# A minibinder against a Tistrella metalloenzyme domain

The surface we are looking at is a helix and the loops beside it, on a JAB1/MPN/MOV34 metalloenzyme domain-containing protein from Tistrella. It mixes hydrophobic side chains with charged ones. Our 78-residue minibinder covers it with its first helix and part of its sheet.

Here is the target: MIRAPRVTIRPAAMRAAVDTVEAAYPAEGCGLLLGHARADGIEVTETVASINLAPDPRRAFEIDPALRLRLQRRSREDGTAPVIGLYHGHPDMAAAPSAADLAGAWEAGLIWVIFRVEDGQMIEARCWQLAADGSCFTEGLLRVGEGRPAAYGPPRPVEP

And here is the starting binder: MRPVNEFDDPELHRALRILLQLQAAGAVEEHRDEDGRPYYIAEHPDYTFSYAPKEEDGEEYIAVVIRAADGRQSYIRV

The two are predicted to dock like this:
Amino acid sequence: MIRAPRVTIRPAAMRAAVDTVEAAYPAEGCGLLLGHARADGIEVTETVASINLAPDPRRAFEIDPALRLRLQRRSREDGTAPVIGLYHGHPDMAAAPSAADLAGAWEAGLIWVIFRVEDGQMIEARCWQLAADGSCFTEGLLRVGEGRPAAYGPPRPVEP
Amino acid sequence: MRPVNEFDDPELHRALRILLQLQAAGAVEEHRDEDGRPYYIAEHPDYTFSYAPKEEDGEEYIAVVIRAADGRQSYIRV
């Protein structure tokens, strides 16, 4: 039985990612998803914007690899959440992986959040996961909400 | 005497992306220096990588040395 990935992204992380992809329009905004894989799904606790290093940022994205390495180090030093995925905006295109996205994808297991952005406004967000062999993406279920594992201490009630 | 960074930005970014790919593929070898501290070697046809955790003045970083096949080198702190 194959399960679609279930992804919960915190509201502040979602807002930061949406702000990035909207501000980049008509280019592809992009960044990294930080969080944890749990038994019952994936929690995204922070998003960090990246400059888009692609030569043609209106049609492609490339995450800054130095940012990836800095976040790996930060997670080791202070226990902040590791990188578990990436996001990018699709200006005037579907919130689904393009052929170029699949051709450029190399890291199996990452969560991808893809935003459809029209006229500088995000209108749809969907999430995807690259198969272990890199051959295709599987669509997941994306929710915005607060998720706090017990290991982070007792939660306070969150406002809706 | 040696230049600290002989790569332009596009080449540096490409090399670091290759390092990330090698890490993800498990193609990184752990070694120990004379003091028992770990350092890591990763090899690719275009670049050889050597990196290690470091601490200076209370600041922690990863020092990365990148050697291109043509002999050019770059050093970066991450």

Every structure and every change in binding is computed, and none is measured in the lab. Each variant makes a substitution in the template, meaning the best design so far.

## Along the binder's helix

The binder is altered by Q23->M, and its predicted grip on the target loosens. The glutamine hydrogen-bonds to target Q72, whereas methionine rests against target L69. The new hydrophobic contact apparently does not repay the lost polar one.

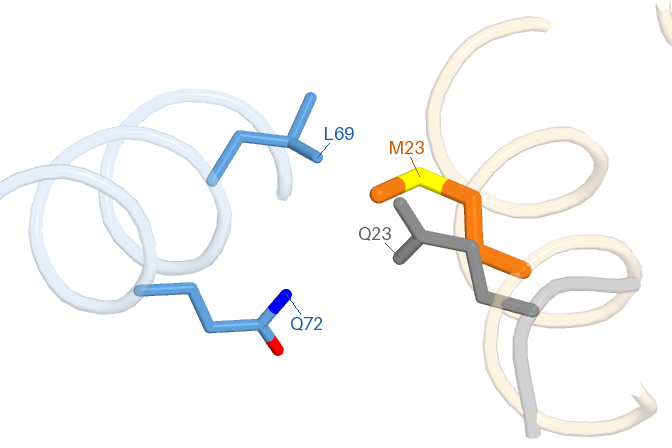
Q23->M, with the old side chain in gray, the new one in orange, and target L69 and Q72 in blue. Only one of the repeated predictions is pictured each time, with dashes for its possible hydrogen bonds; the text goes by what most predictions agree on, which may be fewer bonds.

On this prediction, L20->Y would make binding much weaker. Both side chains lie among target P65, R68, L69 and W106, but with tyrosine present, binder L16 loses touch with target A66. Perhaps the larger ring wedges the helix out of position.

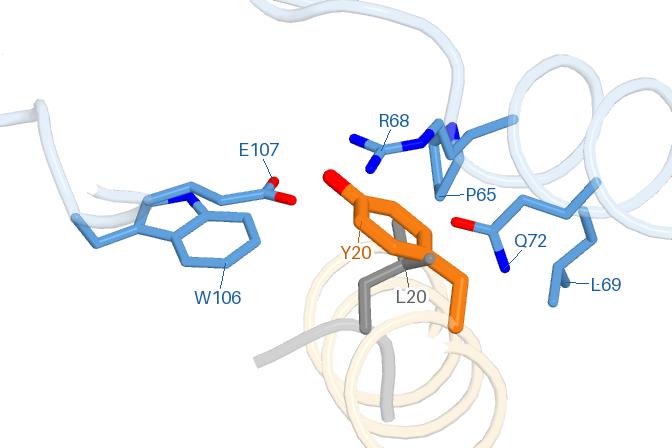
L20->Y among target P65, R68, L69, Q72, W106 and E107.

## The C-terminus and the neighboring strand

With V78->D, the computed affinity falls steeply. Valine lies against target L69 and R70, and its backbone hydrogen-bonds to target R73. The aspartate variant cannot be placed reliably, so we can only infer that a charge is unwelcome on this greasy patch.

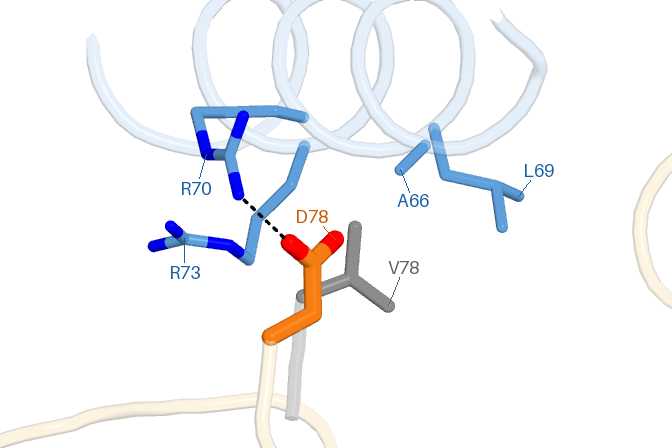
V78->D with target A66, L69, R70 and R73.

Under V78->L, the interface is expected to become stronger. Leucine keeps valine's contacts and also reaches target A66, although binder H13 slips off target P65. A slightly longer hydrophobic side chain seems to fill the space better. This variant becomes our template.

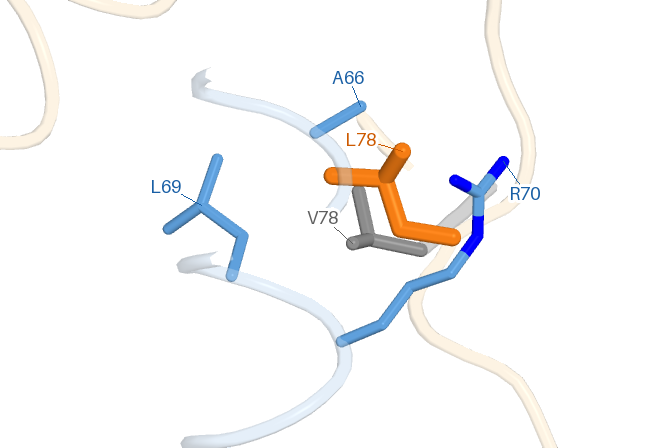
V78->L beside target A66, L69 and R70.

We alter the binder by E60->K, and its modelled grip tightens. Glutamate puts a negative charge close to target E77. Lysine still touches that residue and keeps the backbone hydrogen bond to target R73. No salt bridge appears, so relief of repulsion is the likely explanation. We carry K60 forward alongside L78.

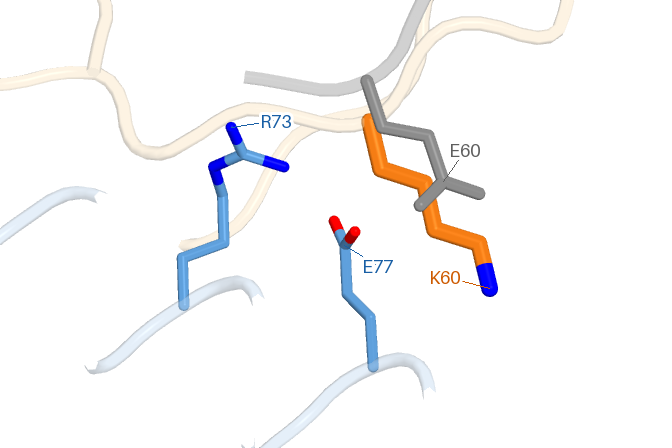
E60->K beside target R73 and E77.

Y61->F would leave predicted binding about the same. Tyrosine only grazes target R73 and E77, and phenylalanine grazes just R73, so the hydroxyl seems to contribute little. The template keeps tyrosine.

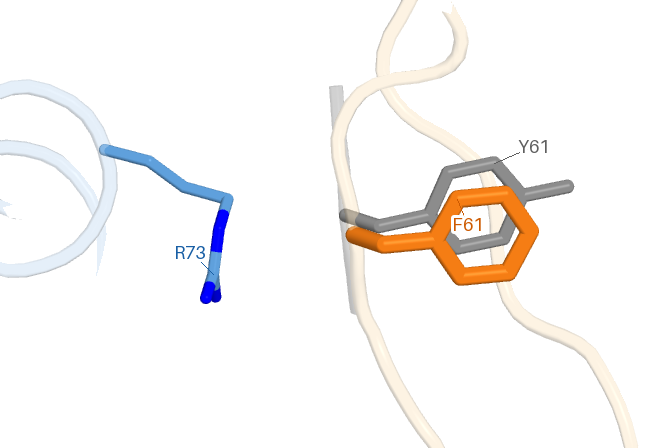
Y61->F near target R73.

## The target's tryptophan and helix face

Through Q21->A, the binder's predicted affinity falls. Glutamine lies against target W106, and alanine still touches it. The partner is unchanged, but a methyl group presumably covers less of that broad ring.

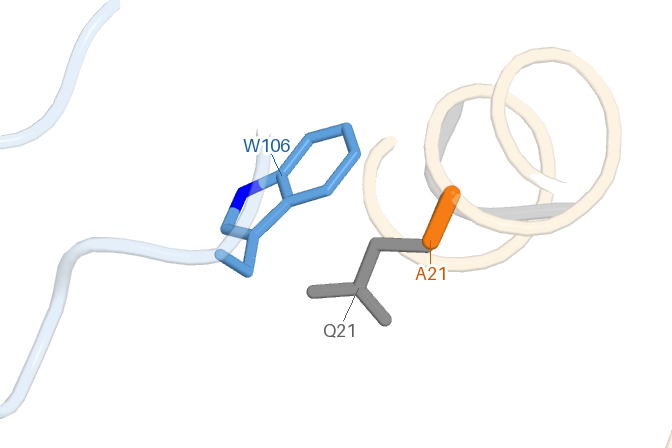
Q21->A next to target W106.

Under L78->A, the modelled interface becomes weaker. Alanine retains target L69 and the backbone bond to target R73, but no longer reaches target A66 or R70. Binder L16 also parts from target L69. On this template, the shorter side chain appears to leave the patch underfilled.

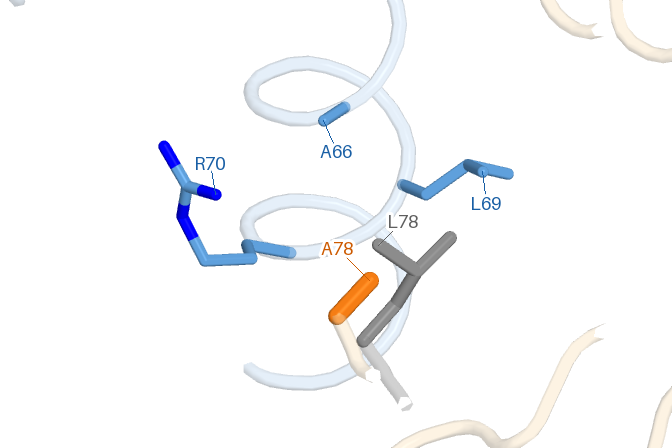
L78->A with target A66, L69 and R70.

## The charged end of the target helix

The binder is altered by P53->D, which tightens its predicted grip. Proline has no lasting contact with the target, while aspartate forms a salt bridge with target R76. Binder I62 also gains contact with target L69, so the charge pair may help seat the sheet. D53 joins K60 and L78 in the template.

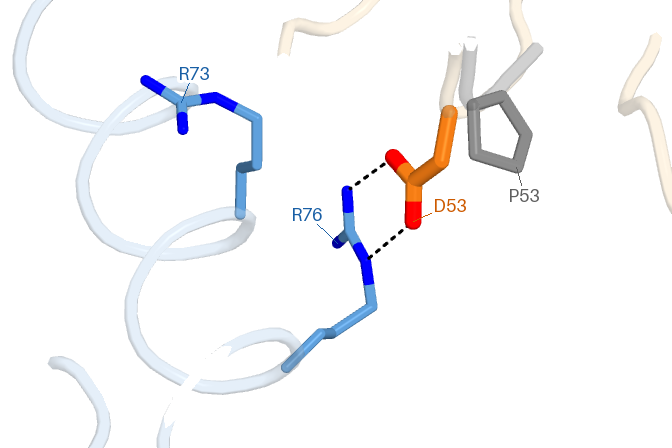
P53->D near target R73 and R76.

On this prediction, K60->T would make binding little different. Threonine preserves the backbone bond to target R73 and the contact with target E77, and adds hydrogen bonds to both. Those bonds bring no clear gain, which fits the idea that removing the negative charge is what matters here. We stay with lysine.

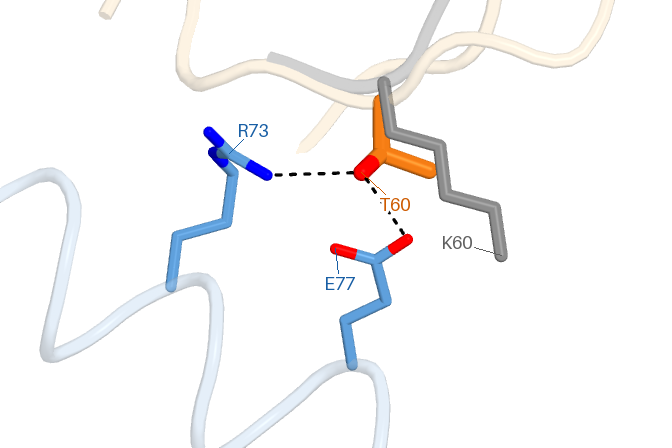
K60->T beside target R73 and E77.

## Around target L69 and R73

When the binder is modified through Q23->Y, its computed affinity drops sharply. The hydrogen bond to target Q72 gives way to a glancing touch, and binder L16 loses target L69. Methionine and tyrosine both give up that bond, which suggests that glutamine's amide suits this spot.

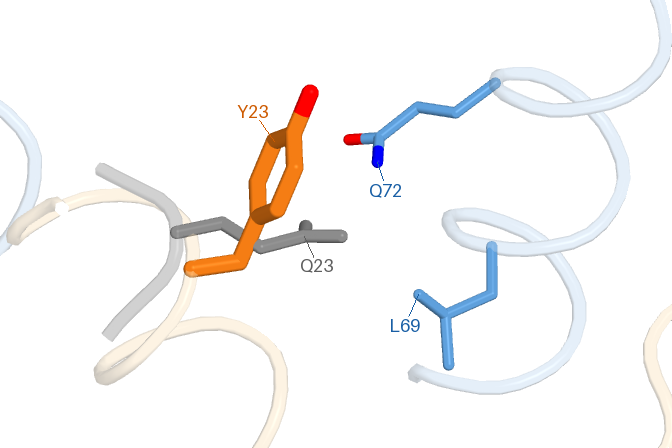
Q23->Y with target L69 and Q72.

Under L78->W, the interface is predicted to weaken. Like leucine, tryptophan touches target A66, L69 and R70. However, binder positions 78 and 60 both lose their backbone bonds to target R73, and binder L16 leaves target L69. The bulky ring probably shifts the binder, and a new salt bridge from binder K60 to target E77 does not compensate.

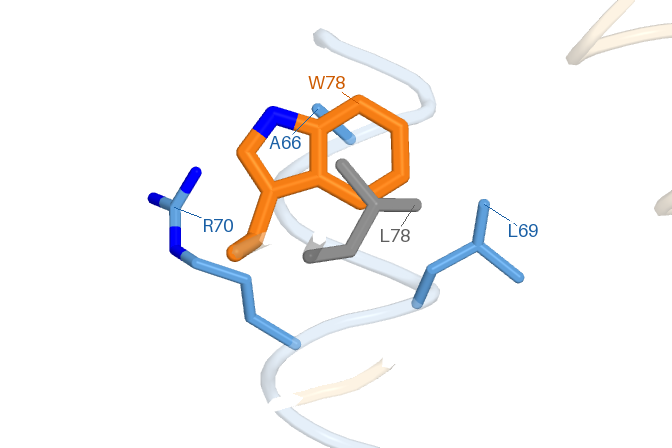
L78->W against target A66, L69 and R70.

The substitution I62->N keeps the modelled grip about as it was. Isoleucine touches target L69 and R73, and asparagine only R73. This particular contact with L69 therefore looks dispensable, though the template keeps isoleucine.

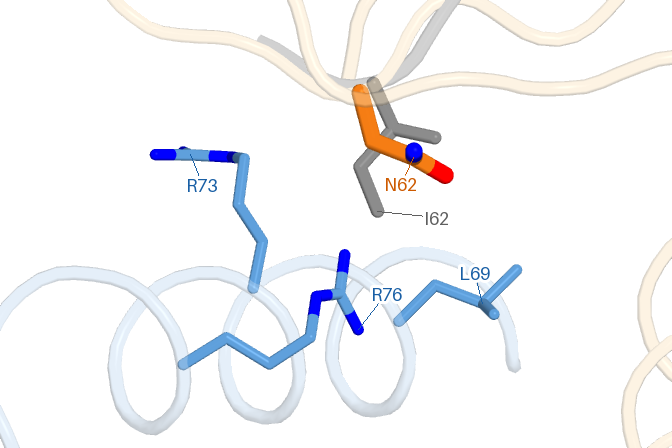
I62->N among target L69, R73 and R76.

L78->F would, by this prediction, make binding weaker. Phenylalanine keeps leucine's side-chain partners, and binder K60 gains a salt bridge to target E77. But again the backbone bonds from binder positions 60 and 78 to target R73 disappear, and binder L16 loses both target A66 and L69. An aromatic ring here seems to disturb its neighbors.

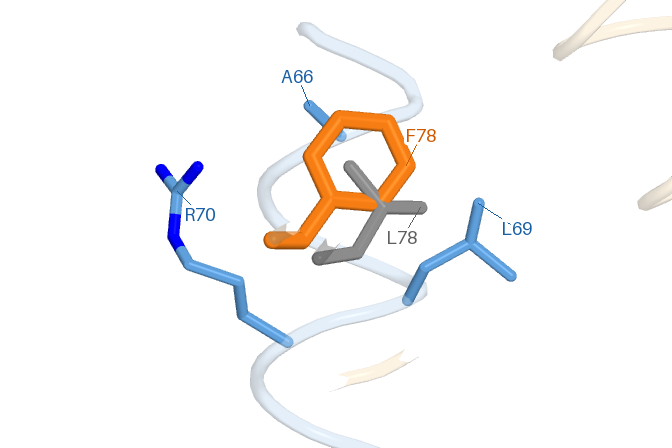
L78->F against target A66, L69 and R70.

We return to Y61->F, now on the template carrying D53, and predicted affinity holds steady. As before, faint contact with target R73 persists and that with target E77 goes. The position appears peripheral, and tyrosine stays.

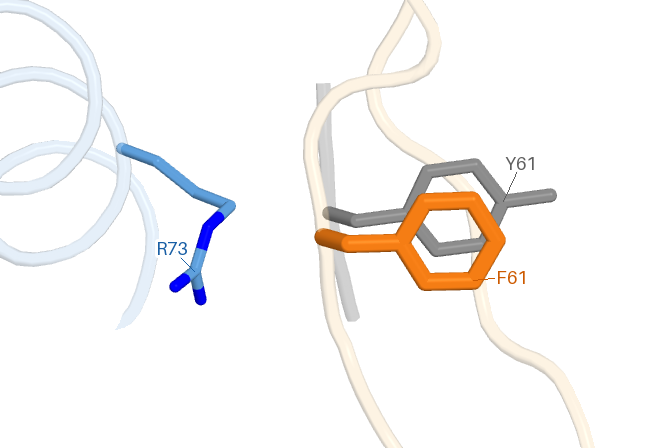
Y61->F beside target R73.

Under L19->F, the computed interface becomes far weaker. Either side chain touches target L69, but with phenylalanine, binder Q23 loses its hydrogen bond to target Q72 and binder I62 comes away from target L69. Binder R77 gains a backbone hydrogen bond to target R70, yet the extra bulk seems to force a poorer fit overall.

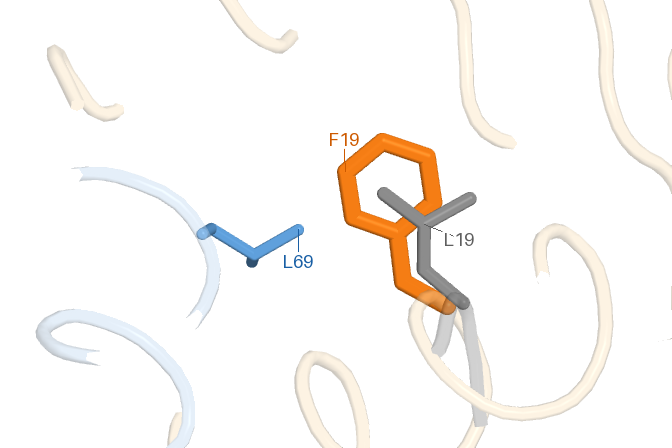
L19->F next to target L69.

The binder is altered once more by L78->A, this time with D53 present, and its predicted grip stays about the same. Alanine touches target A66 and R70 but gives up target L69, as does binder L16. The backbone bonds from binder positions 60 and 78 to target R73 also go. These contacts do not explain why a substitution that was costly earlier is tolerated now. We keep leucine.

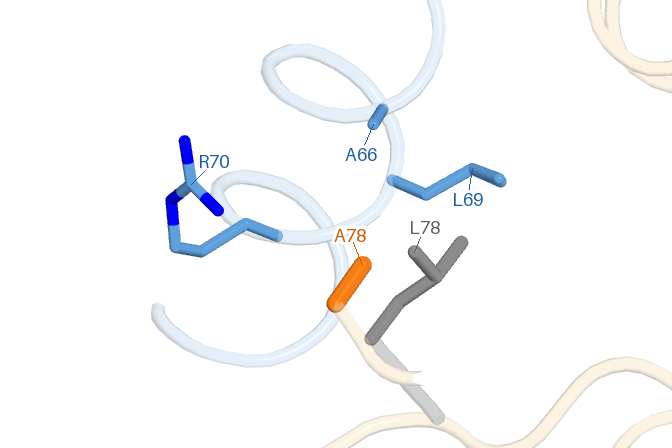
L78->A beside target A66, L69 and R70.

## The loop before the target helix

On this prediction, R17->M would make no real difference to binding. Arginine touches target P65 and forms a salt bridge with target E62, while methionine lies against target P65 and W106. Elsewhere, binder K60 pairs with target E77, binder D53 comes near that same negative charge, and binder L78 loses its backbone bond to target R73. Gains and losses may cancel, and arginine stays.

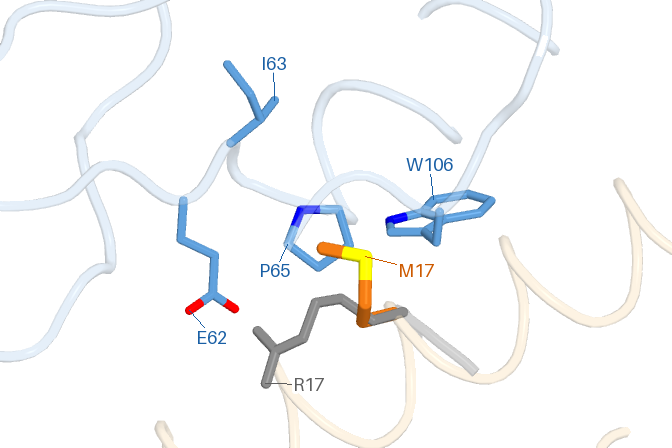
R17->M with target E62, I63, P65 and W106.

## The whole interface

The best design carries P53->D/E60->K/V78->L. It is predicted to bind far better than the starting binder, and its interface is modelled with confidence.

Here is its sequence: MRPVNEFDDPELHRALRILLQLQAAGAVEEHRDEDGRPYYIAEHPDYTFSYADKEEDGEKYIAVVIRAADGRQSYIRL

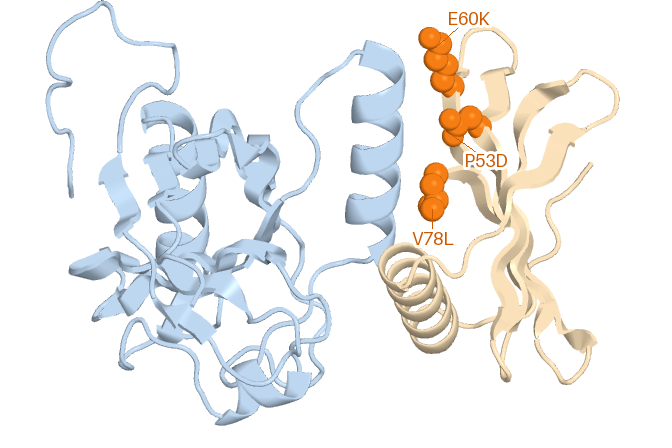
The final complex, with the target in pale blue, the binder in pale orange, and the side chains changed by P53->D/E60->K/V78->L as orange spheres.

So what does this target want from a binder? The predictions favor aliphatic side chains over the patch formed by target P65, A66, L69 and W106, which binder L16, L19, L20 and L78 cover between them. Leucine does better than valine at position 78, while the cost of alanine there depends on the template. Beside this core, the predictions favor glutamine at binder position 21, against target W106, and at 23, bonded to target Q72.

At the charged end, they favor aspartate at binder position 53, facing target R76, and lysine or threonine at 60, next to target E77. Binder positions 17, 61 and 62 tolerate the substitutions tried.

What they disfavor is a negative side chain at binder position 60 or 78, and an aromatic ring at 19, 20, 23 or 78. Such a ring can keep all the partners of the leucine it replaces and still cost contacts elsewhere, so judge each substitution by what happens to its neighbors too.